# Side-chain swaps in a minibinder against eukaryotic translation initiation factor 5A

The target was eukaryotic translation initiation factor 5A from Hexamitinae.

Target sequence: MSASGDPSYPKAAGELGKGDYIVIQDKFPCKISEYSSSKTGKHGHAKASITAIDIFTGKKYEDSCPTSHNVNCPHVFTFNYQMTSYDDEYIQYIDDAGIEGEIQRPTFPEGLDTQLVEAFETAMNDSINIVITVQTAMGTCQVMSFRTDRN

Starting binder sequence: QPSELSPEQIQRLRELMRQIRAARQELKAKGEDPSEVLGTPDDPNFYPNLRPKLMMTDDEEEKEEIFEAIERNLEKLQERLEELQ

Computed backbone of the complex, before any changes:
Amino acid sequence: MSASGDPSYPKAAGELGKGDYIVIQDKFPCKISEYSSSKTGKHGHAKASITAIDIFTGKKYEDSCPTSHNVNCPHVFTFNYQMTSYDDEYIQYIDDAGIEGEIQRPTFPEGLDTQLVEAFETAMNDSINIVITVQTAMGTCQVMSFRTDRN
Amino acid sequence: QPSELSPEQIQRLRELMRQIRAARQELKAKGEDPSEVLGTPDDPNFYPNLRPKLMMTDDEEEKEEIFEAIERNLEKLQERLEELQ
């Protein structure tokens, strides 16, 4: 989110493609999983056909509109934090500036939470760091993935 | 993209995070569920979302509003703990 605080920005549907982000129903930040466009009818105006997956819930949406039509796109930010501990609700972390934080244990993708905790328990025994990747968009943040990092 | 906090703001955040975590852990040790105090994802001041929002804004007035929201979450936890005394 920029200094203006606007959670989204407009873009022509024809400028989008697979892997880009789109706001669905004015509130759901989604990643485009399928995109096509075609000219149909007498007048030749191209239509975009979009399948998008809510990045935080995995819910699938389908939409279509003219390629010249502006749609909203979310500002998506990605942060990488070192995981430091966890409890039954939260993962604790520290950022590059040494500032602590915590974030809810992920409920999506399925299995991520279990894999993360198992990886962290293993890492504590082997001097390996767990780095979580957090995405934020439209007022929501969530752990989306993690990696191991040898310190 | 991420905004920078002043040294004073960093210390304020660090202390707030420490206190909230301690209060949450104390509530859980007493058999309470801190999530009943801290709201749900539909709440614009839902505690887990506040730190990321703070890091994304350059607006000093918005930063102060977010700090106040974090402090209000701490106050709610402390009030619940006092009720259990």
């Amino acid at each position: 989110m920029s200094a203006s605080g606007d959670p989204s920005y407009p873009k022509a549907a024809g400028e989008l493609g697979k892997g880009d982000y789109i706001v669905i129903q004015d509130k759901f930040p989604c990643k485009i999983s399928e995109y096509s466009s075609s000219k149909t009818g007498k007048h030749g105006h191209a239509k975009a056909s979009i399948t998008a997956i809510d990045i935080f819930t995995g819910k699938k949406y389908e939409d279509s509109c003219p390629t010249s039509h502006n749609v909203n796109c979310p500002h998506v930010f990605t942060f990488n934090y070192q995981m430091t501990s966890y409890d039954d609700e939260y993962i604790q972390y520290i950022d590059d500036a040494g500032i602590e934080g915590e974030i809810q244990r992920p409920t999506f993708p399925e299995g991520l939470d279990t894999q993360l905790v198992e990886a962290f328990e293993t890492a504590m025994n082997d001097s390996i760091n767990i780095v979580i990747t957090v995405q934020t968009a439209m007022g929501t943040c969530q752990v989306m993935s993690f990696r191991t990092d040898r310190n | 993209q991420p905004s920078e906090l002043s040294p004073e703001q960093i210390q304020r955040l660090r202390e707030l995070m420490r206190q909230i975590r301690a209060a949450r852990q104390e509530l859980k040790a007493k058999g309470e569920d801190p999530s009943e105090v801290l709201g749900t994802p539909d709440d614009p001041n839902f505690y887990p979302n506040l730190r990321p929002k703070l890091m994304m804004t350059d607006d000093e007035e918005e930063k102060e509003e977010i700090f106040e929201a974090i402090e209000r979450n701490l106050e709610k936890l402390q009030e619940r703990l006092e009720e259990l005394q």

All structures, and the effect of every swap, were inferred from computational predictions rather than measured.

## 1. Gln1 to Glu and Arg24 to Ile

The first candidate changed Gln1 to Glu and Arg24 to Ile in the starting binder, which served as the parent. Gln1, at the amino terminus, only grazed target Phe77. Arg24, in helix 1, rested against target Tyr90 and formed salt bridges with target Asp87, Glu89 and Glu102.

With these swaps introduced, the predicted verdict was impaired binding, and the parent was kept. The candidate could not be placed reliably on the target, so its contacts were unknown. Replacing a cation with a branched hydrocarbon beside acidic residues may have been costly, but its effect could not be separated from that of the terminal swap.

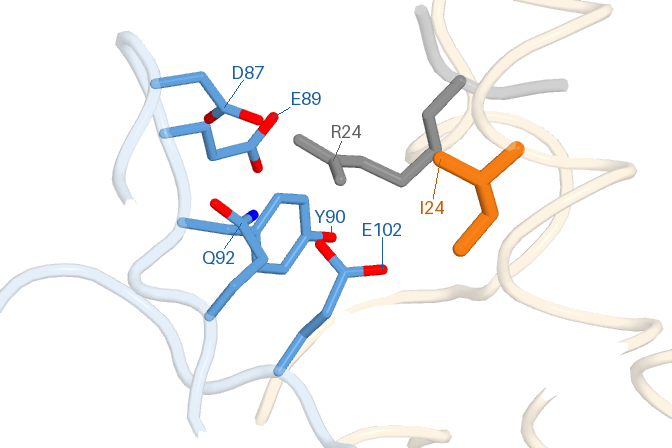
Binder Arg24 to Ile, with the old side chain in gray, the new one in orange, and target Asp87, Glu89, Tyr90, Gln92 and Glu102 in blue. Dashes in these pictures mark polar contacts in a single prediction; the text counts only contacts that most of the models share.

## 2. Pro48 to Glu

Binder Pro48, in helix 3, lay against target Tyr90 and was swapped for Glu. The computed binding call was a large improvement, and this candidate became the parent.

The binder settled into a shifted position. Glu48 hydrogen-bonded to target Tyr81 and Tyr93 and lay against target Tyr81, Val134 and Cys141. In helix 1, binder Arg14 gained a hydrogen bond to the backbone of target Ala97, and binder Met17 met target Ile99. Some contacts lapsed, including the salt bridge from binder Arg24 to target Asp87. Glutamate probably helped by reaching tyrosine hydroxyls that the proline ring could not engage, although removing proline's constraint on the backbone may also have contributed.

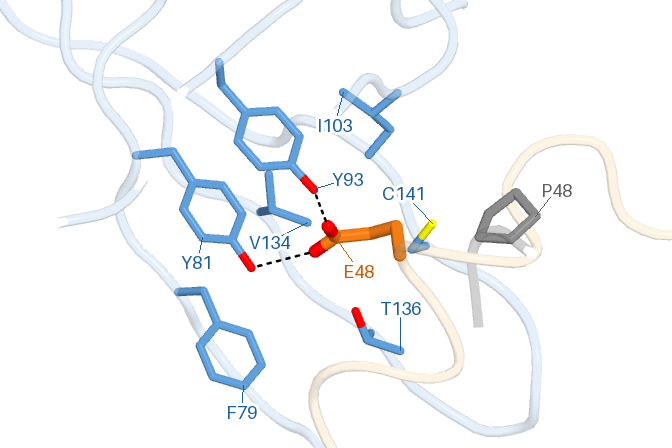
Binder Pro48 to Glu near target Tyr81, Tyr93, Val134 and Cys141, with the old binder superimposed on the new pose.

## 3. Pro52 to His and Ala69 to Glu

This candidate combined Pro52 to His in binder helix 3 with Ala69 to Glu in helix 4. In the parent, Pro52 touched target Phe77, Phe79 and Thr136, whereas Ala69 had no consistent partner on the target. For this variant, binding was predicted to improve, and both swaps were carried forward.

His52 sat against target Phe79, Thr136 and Cys141 and hydrogen-bonded to target Tyr81. Binder Glu48 gave up that tyrosine and leaned on target Tyr93, while the backbone of binder Pro44 gained a hydrogen bond to target Tyr90. An imidazole ring offers both a flat face and polar nitrogens, which plausibly suited this partly aromatic, partly polar surface. Glu69 made no lasting contact, but neither swap was tested alone, so the gain belonged to the pair.

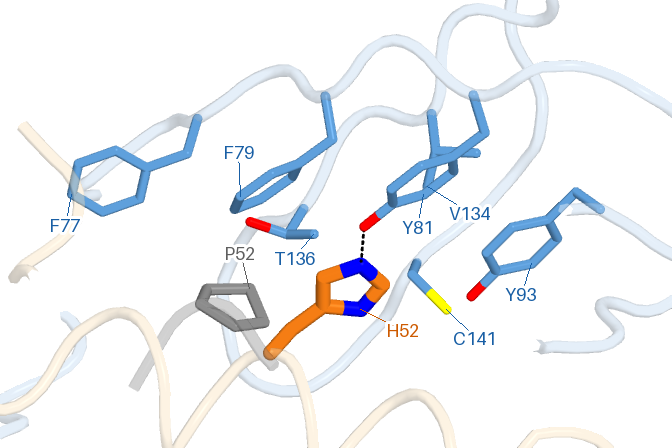
Binder Pro52 to His among target Phe77, Phe79, Tyr81, Thr136 and Cys141.

## 4. Arg24 to Gln

Binder Arg24, which now hydrogen-bonded to target Tyr90 and formed a salt bridge with target Glu102, was changed to Gln. With this swap, the predicted verdict was essentially no change in binding, and the parent was retained.

Gln24 only brushed target Glu102, but binder Arg21, about a helical turn away, gained contact with target Gly101 and Glu102. The salt bridge from position 24 therefore seemed dispensable in this parent, perhaps because the neighbouring arginine compensated.

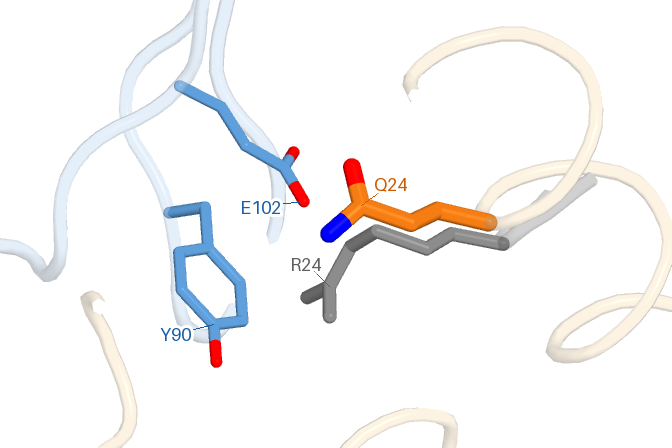
Binder Arg24 to Gln beside target Tyr90 and Glu102.

## 5. Arg18 to Ile and Glu62 to Leu

Arg18 to Ile in binder helix 1 was paired with Glu62 to Leu in helix 4. Arg18 had made glancing contact with target Glu100, and Glu62 with target Ser4 and Gly5. The computed call was much weaker binding than the parent's, and neither swap was kept.

Neither new side chain engaged the target consistently, and the binder shifted. Binder Leu13 left target Ile99 and binder Arg14 lost its hydrogen bond to target Ala97, although binder Arg21 gained a salt bridge with target Glu102. The old residues' faint contacts did not explain so large a loss. Their charges may have helped to orient or stabilize the helices, but neither swap could be singled out.

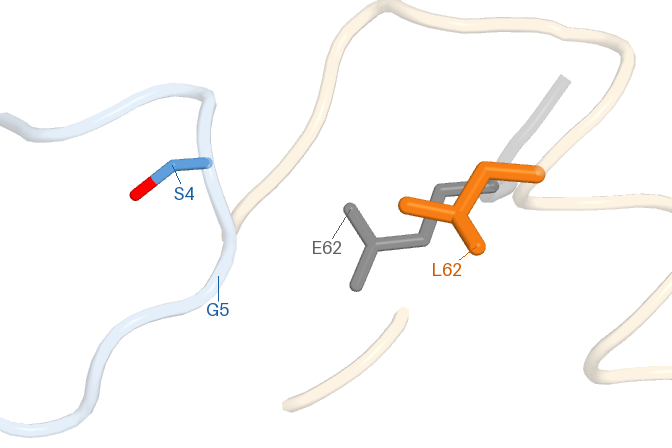
Binder Glu62 to Leu with target Ser4 and Gly5.

## 6. Arg51 to Trp

Arg51, in binder helix 3, was replaced by Trp. The arginine had lain along target Tyr93 and Ile99, formed a salt bridge with target Asp95, and hydrogen-bonded to target Tyr93 and the backbone of target Glu100. For this variant, binding was expected to deteriorate, so Arg51 stayed.

Trp51 made contact with target Tyr81, Tyr93, Asp95 and Ile99 but reproduced none of the polar bonds. Elsewhere, binder Asp58 gained a hydrogen bond to target Ser4, and binder His52 parted from target Cys141. The site apparently called for the charge and hydrogen-bond donors of a guanidinium group, for which aromatic bulk was a poor substitute.

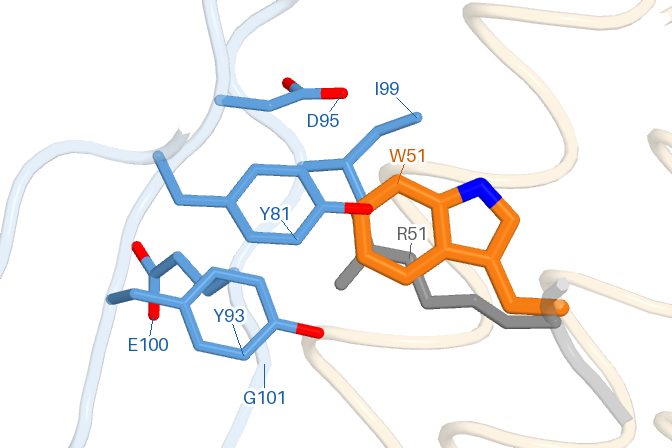
Binder Arg51 to Trp among target Tyr81, Tyr93, Asp95, Ile99 and Glu100.

## 7. Arg14 to Trp and Met56 to Lys

This candidate carried Arg14 to Trp in binder helix 1 and Met56 to Lys in helix 3. Arg14 had hydrogen-bonded to the backbone of target Ala97 and rested on target Gly98 and Ile99, while Met56 touched target Phe77 and Phe79. With both swaps in place, modelled binding was impaired, and the parent stood.

Trp14 still touched target Ile99 and hydrogen-bonded to the backbone of target Gly98. Lys56 stayed against the same phenylalanines. Similar contacts may have concealed poorer chemistry, since moving a charged amine out of water onto a nonpolar patch carries a cost that methionine avoids. The bulkier residue at position 14 could equally have been responsible.

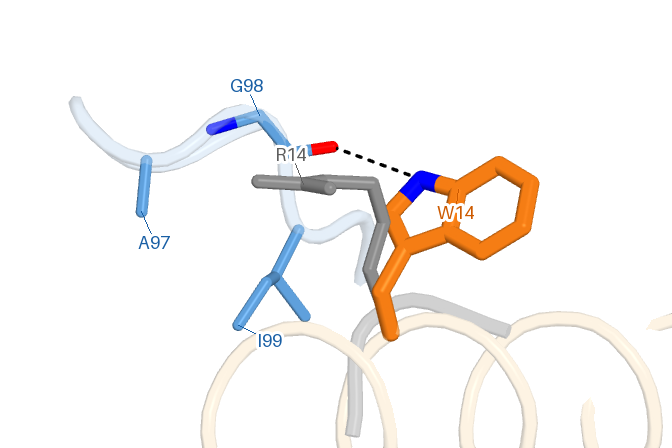
Binder Arg14 to Trp beside target Ala97, Gly98 and Ile99.

## 8. Arg21 to Glu

Arg21 to Glu reversed a charge in binder helix 1, where the arginine touched target Gln92 and formed a salt bridge with target Glu100. The prediction was for greatly weakened binding relative to the parent, and the swap was discarded.

Glu21 lay against target Glu102, bringing like charges together. Binder Arg24 also lost its hydrogen bond to target Tyr90, and binder Glu48 its contact with target Gly101. Repulsion from this acidic strand of the target was the likeliest cause, possibly compounded by the missing salt bridge.

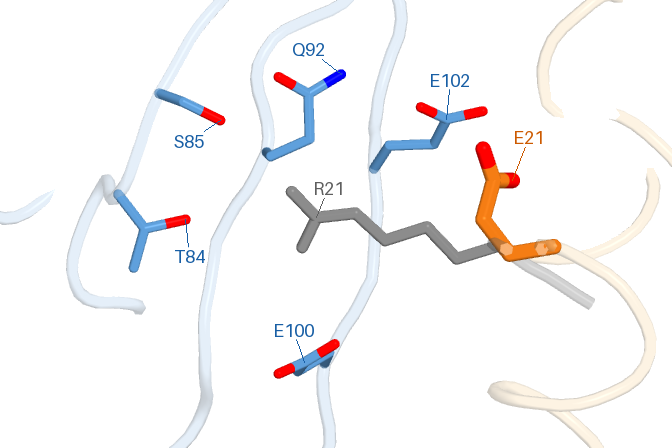
Binder Arg21 to Glu near target Gln92, Glu100 and Glu102.

## 9. Leu13 to Gln

Leu13, in binder helix 1, made a hydrophobic contact with target Ile99 and was swapped for Gln. For this variant, predicted binding deteriorated sharply, and leucine was retained.

Gln13 still touched target Ile99 and added a hydrogen bond to the backbone of target Glu100. However, the binder moved, and its Arg14 lost hold of target Ala97 and Gly98. The nonpolar pairing of leucine with isoleucine had probably kept helix 1 in register, a role that the added hydrogen bond did not appear to fill.

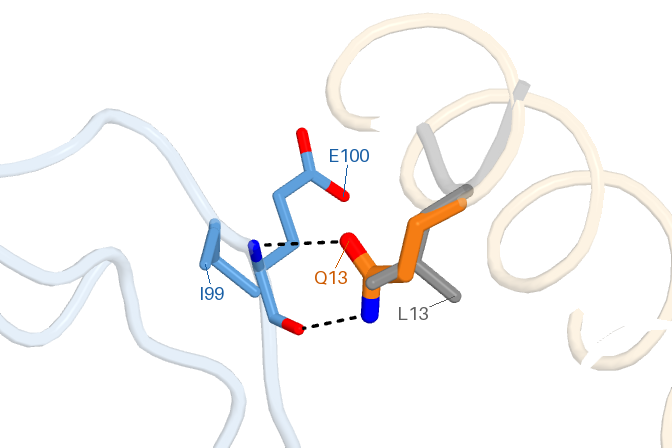
Binder Leu13 to Gln with target Ile99 and Glu100, the old binder being overlaid on the new pose.

## 10. Asn49 to His

Asn49, in binder helix 3, lightly touched target Gly139, Thr140 and Cys141 and was changed to His. With this swap introduced, the computed verdict was severely impaired binding, and the parent was kept.

His49 hydrogen-bonded to the backbone of target Gly139. Meanwhile, target Tyr90 lost its hydrogen bonds to binder Arg24 and the backbone of binder Pro44, and binder His52 lost contact with target Cys141. The larger ring may have fitted poorly so near the target backbone, disturbing the surrounding interface.

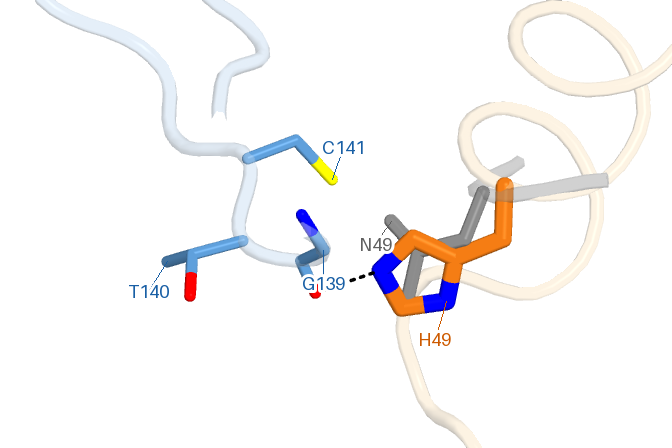
Binder Asn49 to His beside target Gly139, Thr140 and Cys141.

## 11. Pro34 to Gln

Pro34, in binder helix 2, had no stable contact with the target and was replaced by Gln. The computed binding call was an improvement on the parent, and the swap was carried forward.

Gln34 only skimmed target Tyr90. In helix 1, binder Ile10 gained contact with target Ile99, and binder Arg21 and Arg24 settled against target Glu102, although Arg24 lost its hydrogen bond to target Tyr90. The glutamine's own contact hardly accounted for the gain. Removing proline may instead have freed the backbone and let helix 1 sit more closely.

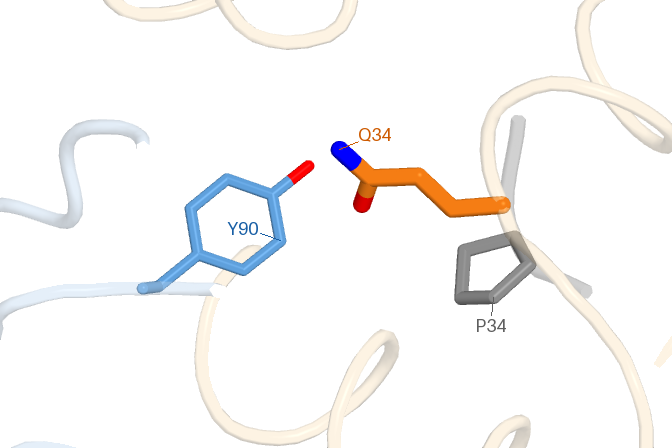
Binder Pro34 to Gln with target Tyr90.

## 12. Gln25 to Ile

Gln25 to Ile altered a position in binder helix 1 that lacked any persistent target contact. For this variant, binding was predicted to remain about the same, and the swap was not adopted.

Ile25 likewise stayed clear of the target. Binder Arg24 and Lys28 gained salt bridges with target Glu89, while binder Arg21 lost its bridge to target Glu100. This suggested that the basic face of helix 1 could exchange acidic partners with little net effect.

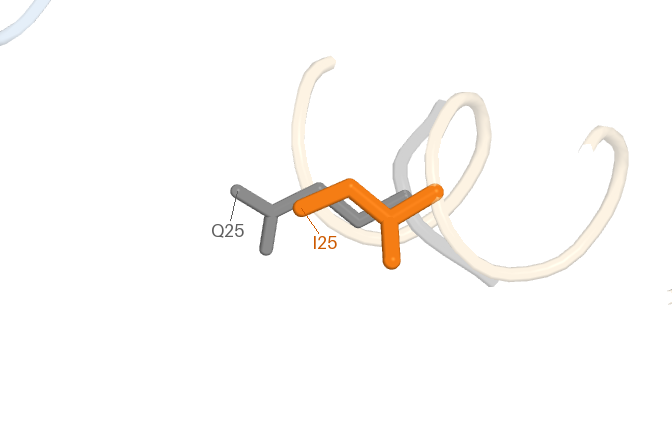
Binder Gln25 to Ile, with no target residue near enough to be drawn.

## 13. Phe67 to Leu

Phe67, in binder helix 4, made no regular contact with the target and was swapped for Leu. With leucine introduced, the predicted verdict was no appreciable change in binding, and the parent remained.

Leu67 did not engage the target either. Exchanging one hydrophobic residue for another outside the interface presumably left the binding surface intact.

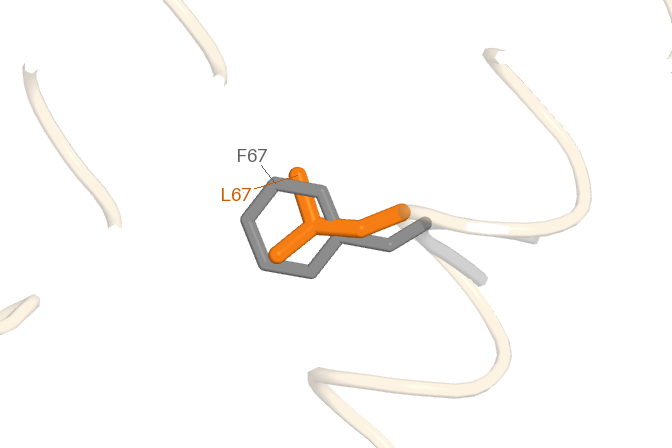
Binder Phe67 to Leu, with no target residue within drawing range.

## 14. Glu48 to Val

Glu48, in binder helix 3, was changed to Val. In the parent it hydrogen-bonded to target Tyr93 and the backbone of target Glu102, and lay against target Tyr93, Gly101, Glu102 and Ile103. The modelled call was weaker binding, so glutamate was kept.

Val48 touched target Tyr93 and Cys141 without forming hydrogen bonds, and binder Asn49 lost its bond to the backbone of target Cys141. Both valine and proline thus fared worse than glutamate, suggesting that this position needed reach and a hydrogen-bond acceptor, beyond the mere absence of proline.

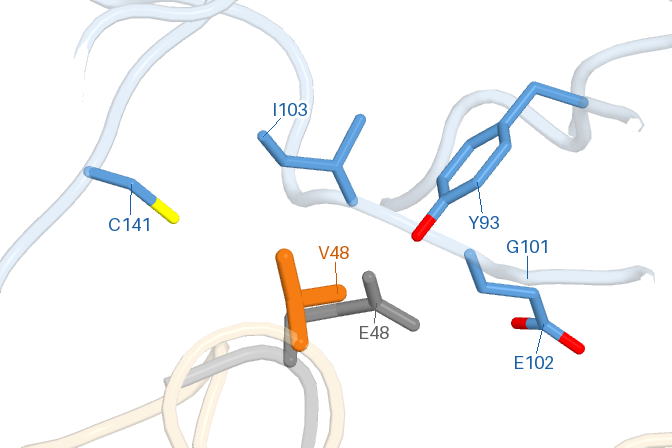
Binder Glu48 to Val among target Tyr93, Gly101, Glu102, Ile103 and Cys141.

## 15. Arg21 to Tyr and Gln34 to Asp

This candidate joined Arg21 to Tyr in binder helix 1 with Gln34 to Asp in helix 2. Arg21 had touched target Gln92 and Glu102 and formed a salt bridge with target Glu100, while Gln34 grazed target Tyr90. For the double variant, binding was expected to persist roughly unchanged, and neither swap was taken up.

Tyr21 lay over target Gly101 and Glu102 and hydrogen-bonded to the latter's backbone, while Asp34 had no consistent partner. Unless the swaps offset each other, a positive charge at position 21 was not essential. The earlier result with glutamate there was then better explained by repulsion than by loss of the salt bridge.

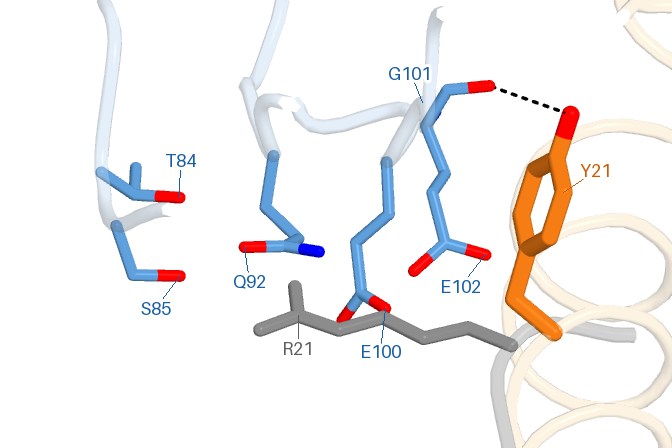
Binder Arg21 to Tyr near target Gln92, Glu100, Gly101 and Glu102.

## 16. Asp59 to Asn

Asp59, in a binder loop, made marginal contact with target Ala3 and was replaced by Asn. With this swap, computed binding was effectively unaltered, and the parent was retained.

Asn59 had no sustained contact with the target. Neither the charge nor the light touch on the target's amino-terminal segment appeared to contribute much.

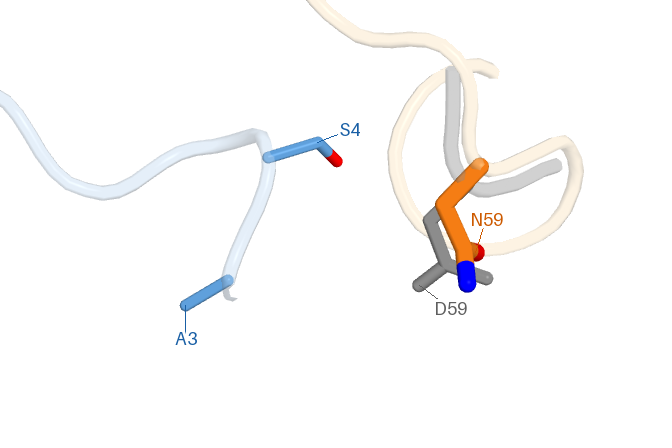
Binder Asp59 to Asn with target Ala3 and Ser4.

## 17. Pro44 to Ser

Pro44, in a binder loop, was swapped for Ser. The proline had rested on target Gln104 and hydrogen-bonded through its backbone to target Tyr90. The predicted binding call was about level with the parent, and proline stayed.

Ser44 preserved both interactions. The hydrogen bond came from the main chain, which probably explained why another small side chain served about equally well.

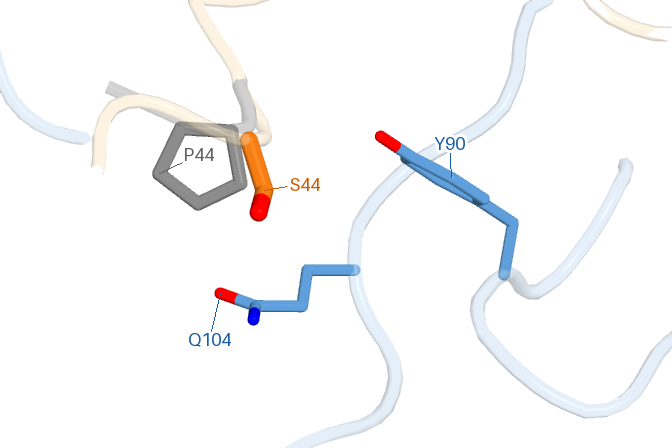
Binder Pro44 to Ser beside target Tyr90 and Gln104.

## The resulting design and the target's preferences

The best design was candidate 11, which carried Pro34 to Gln, Pro48 to Glu, Pro52 to His and Ala69 to Glu. It was predicted to bind far better than the starting binder, and its interface was modelled with confidence.

Final binder sequence: QPSELSPEQIQRLRELMRQIRAARQELKAKGEDQSEVLGTPDDPNFYENLRHKLMMTDDEEEKEEIFEEIERNLEKLQERLEELQ

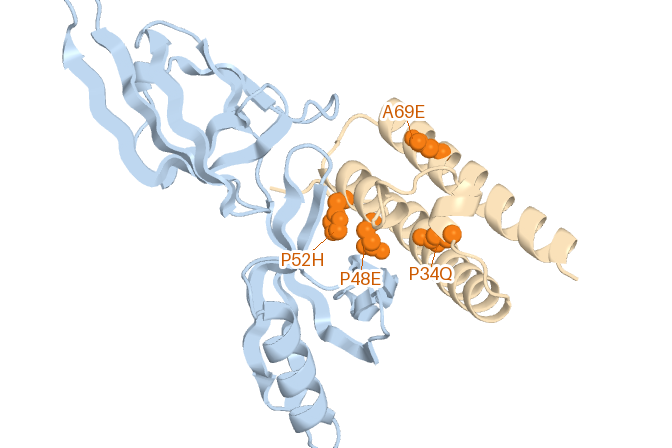
The whole final complex, with the target in pale blue, the binder in pale orange, and side chains that differ from the start as orange spheres.

Binder helices 1 and 3 carried most of the interface. On helix 3, the predictions favored a long hydrogen-bond acceptor, Glu48, for target Tyr93 and the nearby backbone, and a cationic donor, Arg51, for target Asp95 and Tyr93. They also favored a compact amide, Asn49, against the backbone of target Gly139 and Cys141. Binder His52 beside target Tyr81 and nonpolar binder Met56 beside target Phe77 were supported only by paired swaps.

On helix 1, the predictions favored hydrophobic Leu13 against target Ile99, which binder Ile10, Arg14 and Met17 also touched. Facing target Glu100 and Glu102, they accepted arginine or a neutral residue capable of hydrogen bonding: Gln at binder position 24 and, in a paired swap, Tyr at 21. In helix 2, Gln was preferred to Pro at position 34, while the swaps tried at binder positions 25, 44, 59 and 67 made little difference.

The predictions argued against a negative charge at binder position 21, a polar residue at 13, a short nonpolar one at 48, a larger ring at 49, and an aromatic replacement for Arg51. They also disfavored making the peripheral binder residues Arg18 and Glu62 hydrophobic together. New hydrogen bonds were not enough in themselves, and accompanied predicted gains only where the side chain also appeared to suit its site in size and polarity.